Antibody swaps against a heavy-metal-associated domain

The target is a heavy-metal-associated domain-containing protein from Pseudomonadota: MQFRIEDMTCGGCVRRVTKAVQSVDPDAVVDADVAGRQVRVSSTAPEAQIVAALEGAGYPPSQGR

Starting antibody Fv, with heavy (H:) and light (L:) chains each numbered sequentially: VH: EVQLVQSGAEVKKPGASVKVSCKASGYTFTRYYYHWVRQAPGQGLEWIGYIFPFTGRATYARKFQGRVTMTADTSTSTVYMELSSLRSEDTAVYYCARNREIVDDGFYYWGQGTLVTVSS VL: DVQVTQSPSSLSASVGDRVTITCRSSQSLLDSDGINDLSWYLHKPGKAPQLLIYEASKRASGVPDRFSGSGSGTDFTLTISSLQPEDFATYYCQQDLYLPLTFGQGTKVEIK

Predicted starting complex, target first:
């Protein structure tokens, strides 16, 4: 899964985005690219649950995924 | 037990390149960010960048952009930092470092350091 | 880039003294989770740096109780409550909120 996250603007955002995804799937692999505003997620969890967690943490994915 | 073991000391001439290795031990190597930090003689610590082996994506400090390349080899659990167009001011001890867990602040694990000497 | 500036650059103290080192950041290090993303390291010649404090005030595993961190926002302090002979080293603060990650200039602690 890959998400564009416009609000991911700082180094600390990497930690918060990772925590949000891993709250759904503790085994998820998350690569948060702050400069590119993109997050790559490898998880068996449903994408909708991952998106909901990101939104709840203040990092809503933009349309177009 | 987490260990980071680096390649040995290097002596290079100006204009050459150096490639330093950092071998991670016995765990899921690809799930962590591996950082590189250096210290020149008489200077403080300086962050160079990081790589995420799962994707191969690297991010570099602006100062090193264009001269540094970080790569990962998942089959050997090893990350590499290559620095090109070496100058005398690149003489430093180069460290690889890792957070305790991906979500934690601070570099809990460090390699032993690799001395790179650039001399004419 | 976010600058972190340490004070003093060096100091001499006796065993048993209380030592205080300050770190000032050019931007607030308080993140949106309410965590101050500042770490402290000890560094001795010929050895890798050792993490002492993370999140401004939490001691890393195995770090003695005499080391403590405090502060929030832009101003942070590392305190060694009773200096020991093995504490002779250079100390660095490091901000972990903004890329590029940046370290302070270092504070060299010399034991009389």
């Amino acid at each position: 899964m890959q998400f564009r996250i416009e609000d991911m603007t700082c180094g600390g955002c990497v930690r918060r985005v990772t925590k949000a995804v891993q709250s759904v799937d503790p085994d998820a692999v998350v690569d948060a690219d702050v400069a590119g505003r993109q997050v790559r997620v490898s998880s068996t969890a449903p994408e909708a649950q991952i998106v909901a967690a990101l939104e709840g943490a203040g990092y809503p994915p933009s349309q177009g995924r | 037990e987490v260990q980071l073991v680096q390649s040995g000391a290097e002596v290079k001439k100006p204009g050459a390149s150096v490639k330093v290795s950092c071998k991670a031990s016995g765990y899921t190597f690809t799930r962590y960010y591996y950082h590189w930090v250096r210290q020149a003689p008489g200077q403080g610590l300086e962050w160079i960048g990081y790589i995420f082996p799962f994707t191969g994506r690297a991010t570099y400090a602006r100062k090193f952009q264009g001269r540094v390349t970080m790569t990962a080899d998942t089959s050997t659990s090893t990350v590499y930092m290559e620095l090109s167009s070496l100058r005398s001011e690149d003489t430093a001890v180069y460290y690889c470092a890792r957070n305790r867990e991906i979500v934690d602040d601070g570099f809990y694990y460090w390699g032993q350091g690799t001395l790179v000497t650039v001399s004419s | 880039d976010v600058q972190v500036t340490q004070s003093p650059s060096s100091l001499s103290a006796s065993v048993g003294d209380r030592v205080t080192i300050t770190c000032r950041s050019s931007q607030s290090l308080l993140d949106s989770d309410g965590i101050n993303d500042l770490s402290w390291y000890l560094h001795k010649p010929g050895k890798a740096p050792q993490l002492l404090i993370y999140e401004a005030s939490k001691r890393a595993s195995g770090v003695p109780d005499r080391f403590s961190g405090s502060g929030s926002g832009t101003d942070f302090t590392l305190t060694i409550s009773s200096l020991q002979p093995e504490d002779f080293a250079t100390y660095y603060c490091q901000q972990d909120l903004y890329l590029p990650l940046t370290f302070g200039q270092g504070t060299k602690v010399e034991i009389k």

All structures and binding effects here are computed predictions, not experimental findings.

Problem: Is H:Y50W/L:D31P/L:Y98H worth making?

Solution: Probably, yes. A large binding gain is predicted, and this candidate becomes the parent sequence. H:Tyr50 only grazes target Ala32, whereas the larger tryptophan packs against target Val14. L:Pro31 gives up a salt bridge to target Arg16, but L:Asp33 and L:Asp37 each gain one. L:His98 loses tyrosine's contact with target Cys10. Better packing and rearranged charge pairs may both contribute.

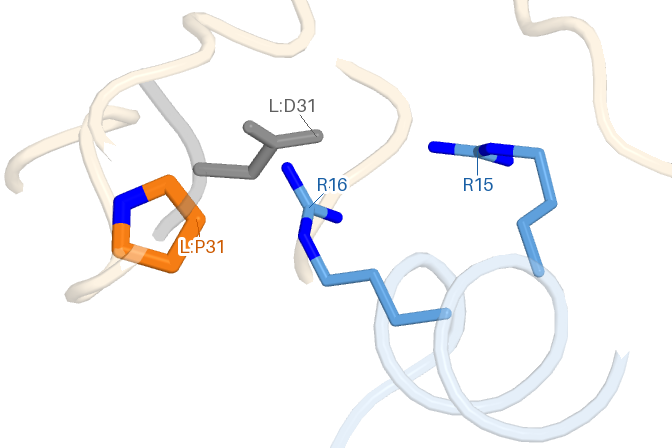
L:D31P beside target Arg15 and Arg16, with the old side chain gray, the new one orange and target residues blue. Here and below, any dashes link polar atoms that lie close in one sampled model; the text counts only contacts that most of the models share.

Problem: Is H:T55R/H:D105Y/L:D37E predicted to be the better binder?

Solution: No, predicted worse. H:Arg55 loses threonine's hydrogen bond to target Asp31 and approaches target Arg40. Repulsion there may outweigh H:Tyr105's new hydrogen bond to target Arg16. L:Glu37 keeps both salt bridges.

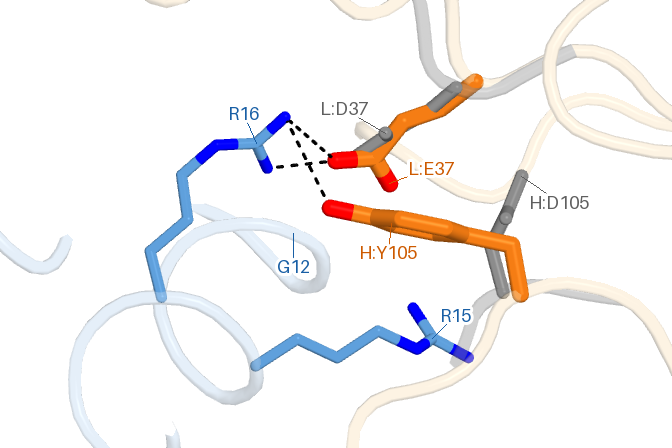
L:D37E and H:D105Y near target Gly12, Arg15 and Arg16.

Problem: Classify binding after H:F54Y/H:V103T/L:P31D as increased, decreased or unchanged.

Solution: Greatly decreased, as modelled. H:Tyr54 adds a hydrogen bond to target Ser42, H:Thr103 keeps valine's contacts, and L:Asp31 pairs with target Arg15 and Arg16. Although L:Ile35 loses its backbone bond to that Arg16, the contacts do not readily explain the fall.

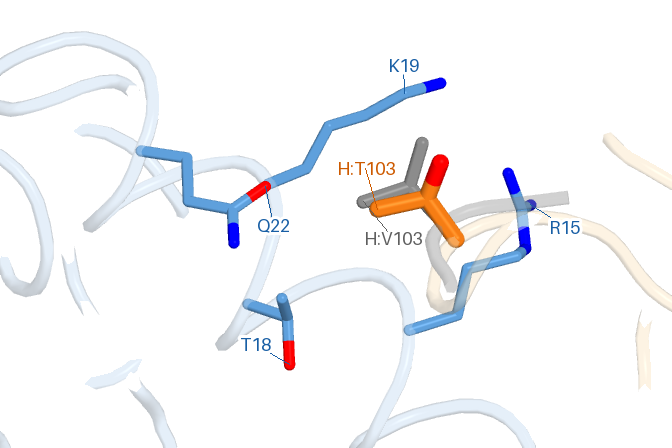
H:V103T near target Thr18 and Lys19.

Problem: Is H:R31M worthwhile?

Solution: Probably not; binding is predicted to fall. Methionine still rests against target Val29 but loses arginine's hydrogen bond to the target Asp27 backbone. This CDR-H1 position may prefer a polar side chain.

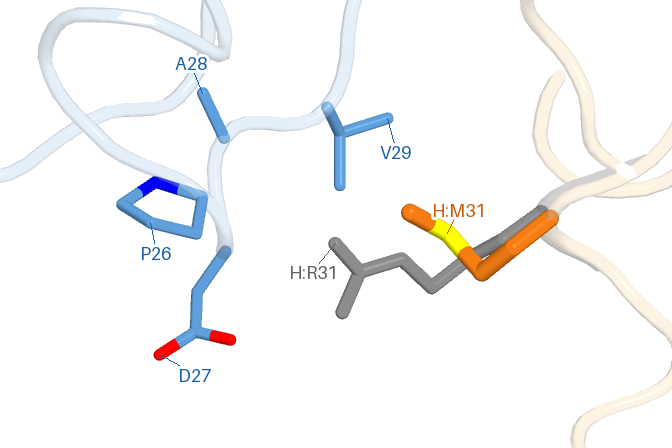
H:R31M near target Asp27 and Val29.

Problem: Is H:R31V/H:Y33W/H:I102T expected to bind better?

Solution: No, predicted worse. H:Val31 also drops the bond to target Asp27, while H:Trp33 meets target Val14 as tyrosine does. The smaller H:Thr102 loses isoleucine's packing against target Thr18, another possible cost.

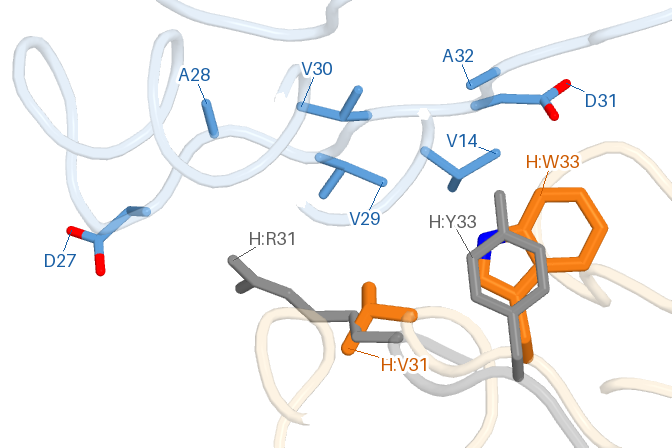
H:Y33W and H:R31V near target Val14, Asp27 and Val29.

Problem: Does L:I35Y increase binding, decrease it or leave it unchanged?

Solution: Predicted binding decreases. Both residues hydrogen-bond to target Arg16 through their backbone, so the ring adds no contact and the loss is unexplained.

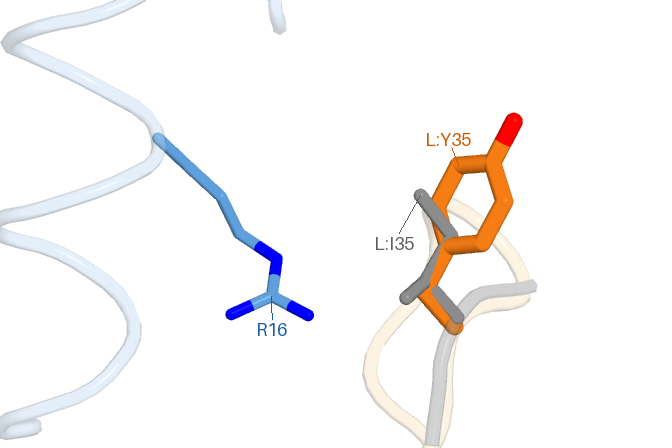
L:I35Y beside target Arg16.

Problem: Is H:T55S/H:V103T/L:P31E worth adopting?

Solution: Probably, yes. A gain is predicted, and the parent sequence takes all three swaps. H:Ser55 keeps the hydrogen bond to target Asp31, and H:Thr103 touches target Lys19 while easing off Thr18. L:Glu31 lies against target Arg16, where negative charge might help even without a salt bridge, though no swap is isolated.

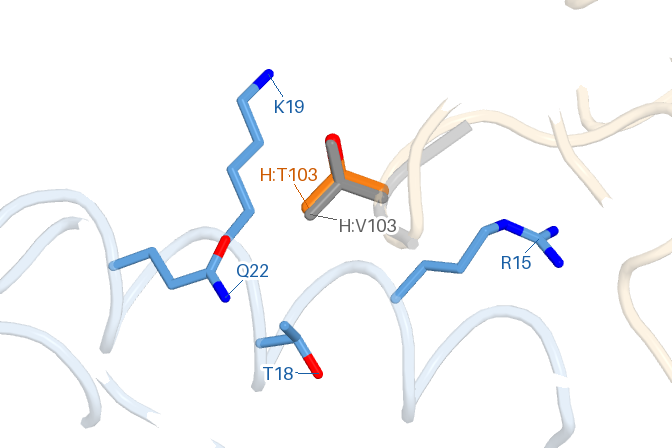
H:V103T beside target Thr18 and Lys19.

Problem: Is H:R57H/H:I102L/L:E31R predicted to improve on the parent sequence?

Solution: No, predicted far worse. H:His57 loses arginine's salt bridges to target Asp31 and Asp33. L:Arg31 hydrogen-bonds to target Tyr59 but puts positive charge beside target Arg16. H:Leu102 still meets target Thr18, so poorer charge matching is the likelier cause.

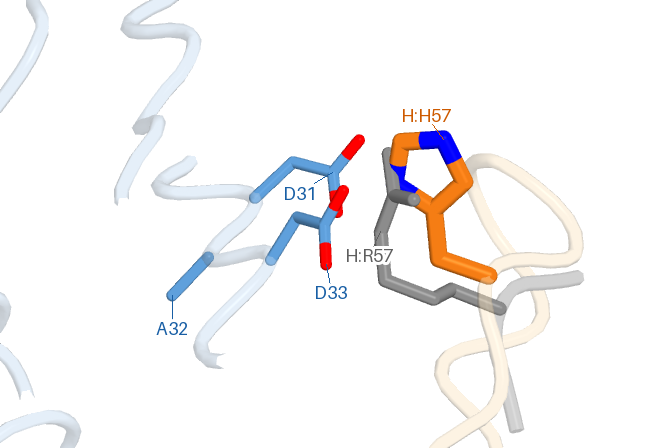
H:R57H near target Asp31 and Asp33.

Problem: Classify the effect of H:S55N/L:E31V/L:D37R on binding.

Solution: Sharply decreased in the prediction, with no reliable bound arrangement to inspect. In the parent sequence, H:Ser55 bonds to target Asp31 and both light-chain acids face target arginines. Removing one charge and reversing the other plausibly turns attraction into repulsion.

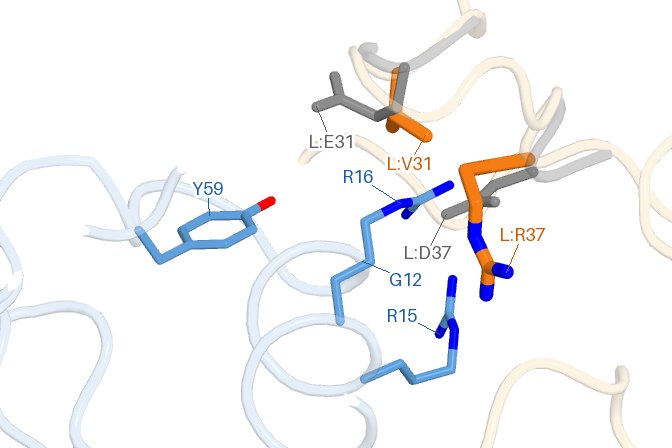
L:D37R and L:E31V, laid onto the parent's pose, near target Arg15 and Arg16.

Problem: Would H:R57L/H:T103S/L:L97I pay off?

Solution: Probably not; predicted binding falls steeply, and the antibody's placement is uncertain. Leucine cannot replace the salt bridges of H:Arg57. The other swaps might disturb H:Thr103's contact with target Lys19 and L:Leu97's backbone bonds to target Gly11 and Gly12.

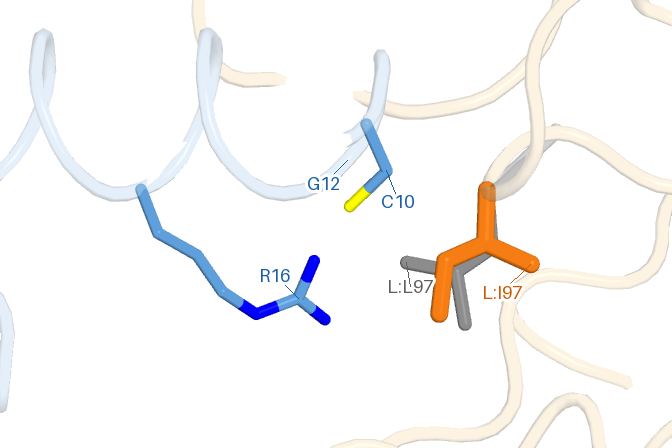
L:L97I near target Cys10, Gly12 and Arg16.

Problem: Is H:R31N predicted to be the better binder?

Solution: No, predicted comparable, so arginine stays. Asparagine retains contact with target Val29 without bonding to target Asp27. That bond therefore seems dispensable, and polarity may better explain why asparagine is tolerated while methionine is not.

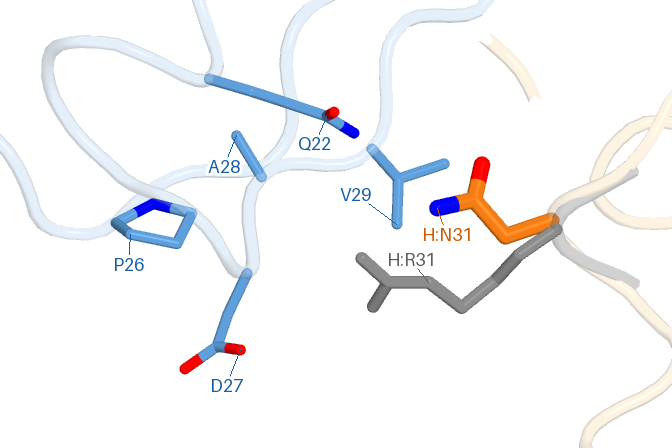
H:R31N near target Asp27 and Val29.

Problem: Is binding increased, decreased or unchanged by H:D105W?

Solution: Decreased, as computed. Aspartate only brushes target Arg15, while tryptophan packs against it. The extra contact may not repay lost negative charge or added bulk near this basic helix.

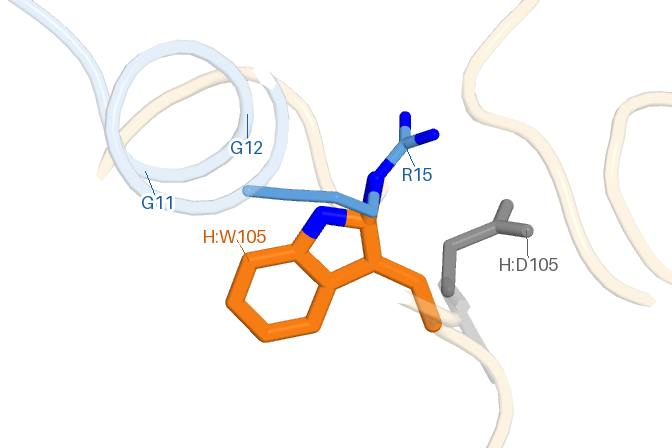
H:D105W near target Gly11, Gly12 and Arg15.

Problem: Is L:D37Y worth making?

Solution: Probably not; a large loss is predicted. Tyrosine touches target Gly12 but forfeits salt bridges to target Arg15 and Arg16, and L:Glu31 and L:Ile35 also release the latter. New contacts elsewhere do not compensate, suggesting that L:Asp37 anchors CDR-L1 to the helix.

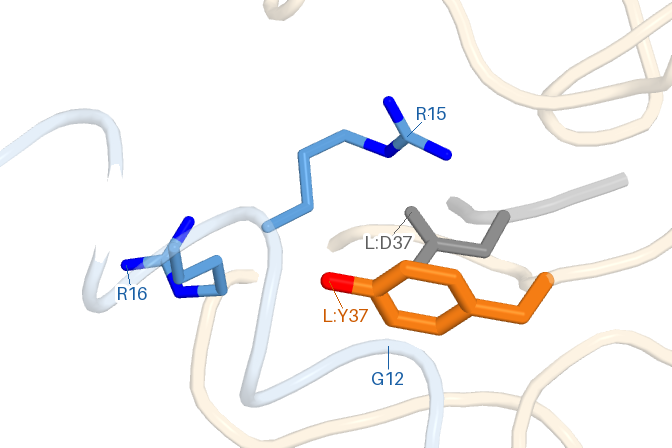
L:D37Y near target Gly12, Arg15 and Arg16.

Problem: Is H:F52W/L:D33T/L:H98F expected to bind better?

Solution: No, predicted far worse, without a trustworthy complex. In the parent sequence, H:Phe52 lies along target Val29 to Asp31, L:Asp33 pairs with target Arg16, and L:His98 hardly reaches target Cys10. Crowding at the strand or the lost charge could be responsible.

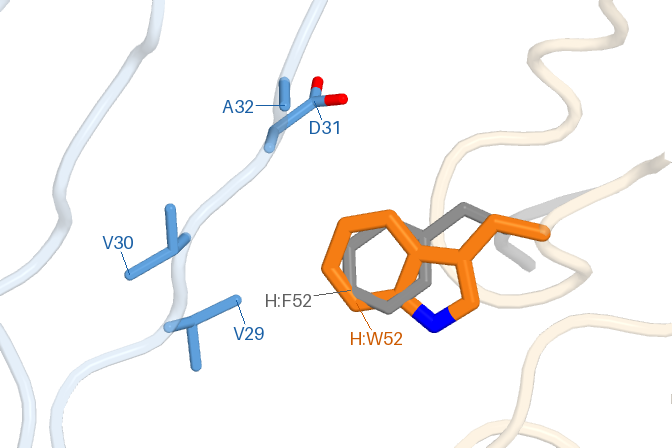
H:F52W beside target Val29 to Ala32.

Problem: Classify the effect of H:I102L/H:D104G/L:L99I on binding.

Solution: Decreased, as modelled. H:Leu102 touches more of the helix, but L:Ile99 loses target Cys10 and L:Asp96 loses its bonds to target Arg15. H:Gly104, peripheral like the aspartate it replaces, may loosen CDR-H3.

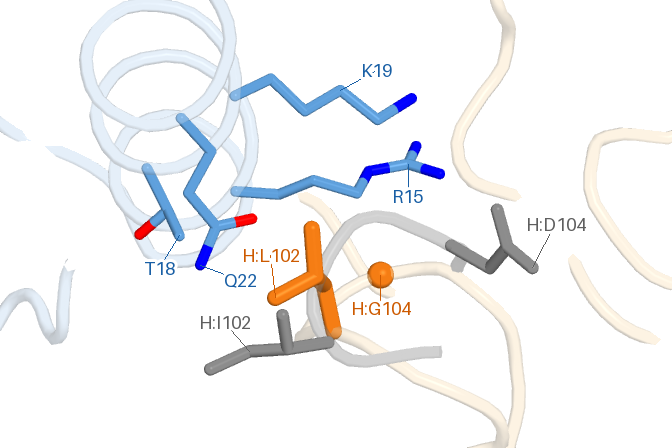
H:I102L and H:D104G near target Arg15, Thr18 and Lys19.

Problem: Is H:F52Y/H:D104T/L:L99I worthwhile?

Solution: Probably not; binding is predicted to fall. H:Tyr52 loses target Val30, L:Ile99 again loses target Cys10, and H:Thr104 removes an acid near target Arg15. Any of these could contribute.

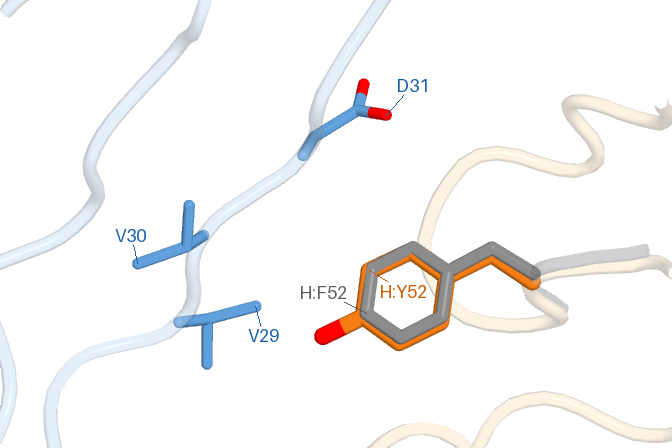
H:F52Y beside target Val29, Val30 and Asp31.

Problem: Is H:T103V predicted to be the better binder?

Solution: No, predicted comparable, so threonine stays. The similarly shaped valine touches target Thr18 as well as Lys19. This suggests that the earlier candidates containing H:V103T owe their outcomes mainly to their other swaps.

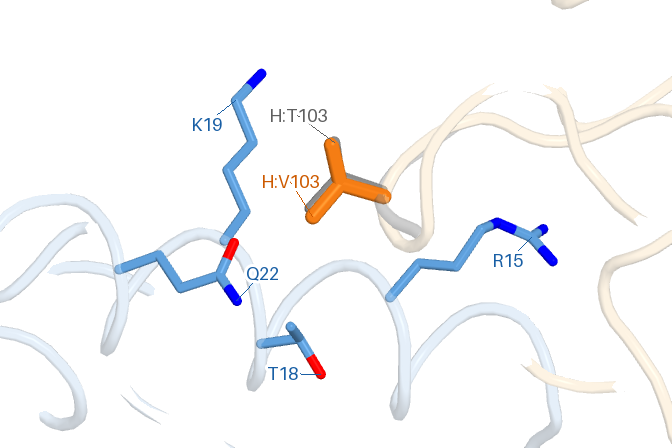
H:T103V near target Thr18 and Lys19.

Problem: Classify binding after L:L101Y as increased, decreased or unchanged.

Solution: Increased in the prediction, and the swap is kept. Leucine makes no lasting target contact, whereas tyrosine reaches from CDR-L3 to pack against target Gly11 and hydrogen-bond to target Arg15. Its length and hydroxyl probably explain the gain.

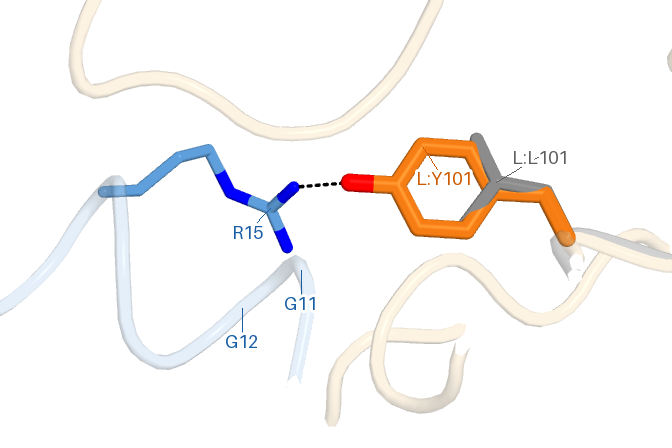
L:L101Y near target Gly11, Gly12 and Arg15.

The best design carries H:Y50W/H:T55S/H:V103T/L:D31E/L:Y98H/L:L101Y and is predicted to bind far better than the start, with a confidently modelled interface: VH: EVQLVQSGAEVKKPGASVKVSCKASGYTFTRYYYHWVRQAPGQGLEWIGWIFPFSGRATYARKFQGRVTMTADTSTSTVYMELSSLRSEDTAVYYCARNREITDDGFYYWGQGTLVTVSS VL: DVQVTQSPSSLSASVGDRVTITCRSSQSLLESDGINDLSWYLHKPGKAPQLLIYEASKRASGVPDRFSGSGSGTDFTLTISSLQPEDFATYYCQQDLHLPYTFGQGTKVEIK

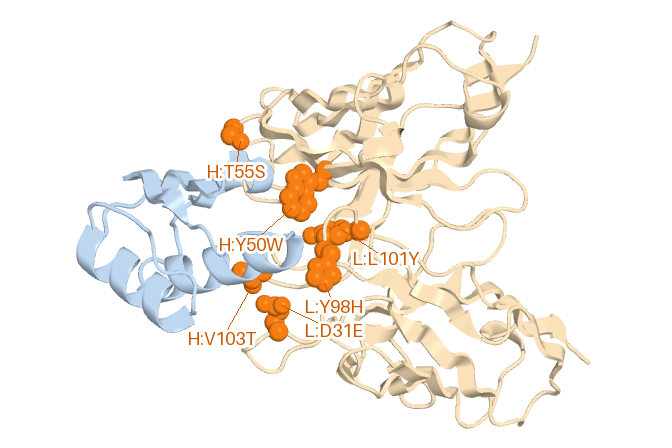
The final complex, with the target pale blue, the binder pale orange and side chains changed from the start as orange spheres.

The predictions favor matching two oppositely charged patches. Target Arg15 and Arg16 call for acids, most clearly L:Asp37, supported by L:Asp33 and L:Asp96, with L:Tyr101 adding a hydrogen bond. Target Asp31 and Asp33 suit the positive H:Arg57, with a small hydroxyl residue such as H:Ser55 alongside.

Around these patches, the favored design sets aromatic H:Phe52 and H:Phe54 on the target strand, and H:Tyr33, H:Trp50 and hydrophobic H:Ile102 on the helix. L:Leu97 and L:Leu99 sit by target Gly11. Evidence for these packing residues comes only from combined swaps. Position H:31 accepts polar arginine or asparagine, and H:103 accepts valine or threonine.

The predictions argue against placing positive charge beside the target's arginines, removing the salt bridges of L:Asp37 or H:Arg57, and adding large rings at L:35 or H:105.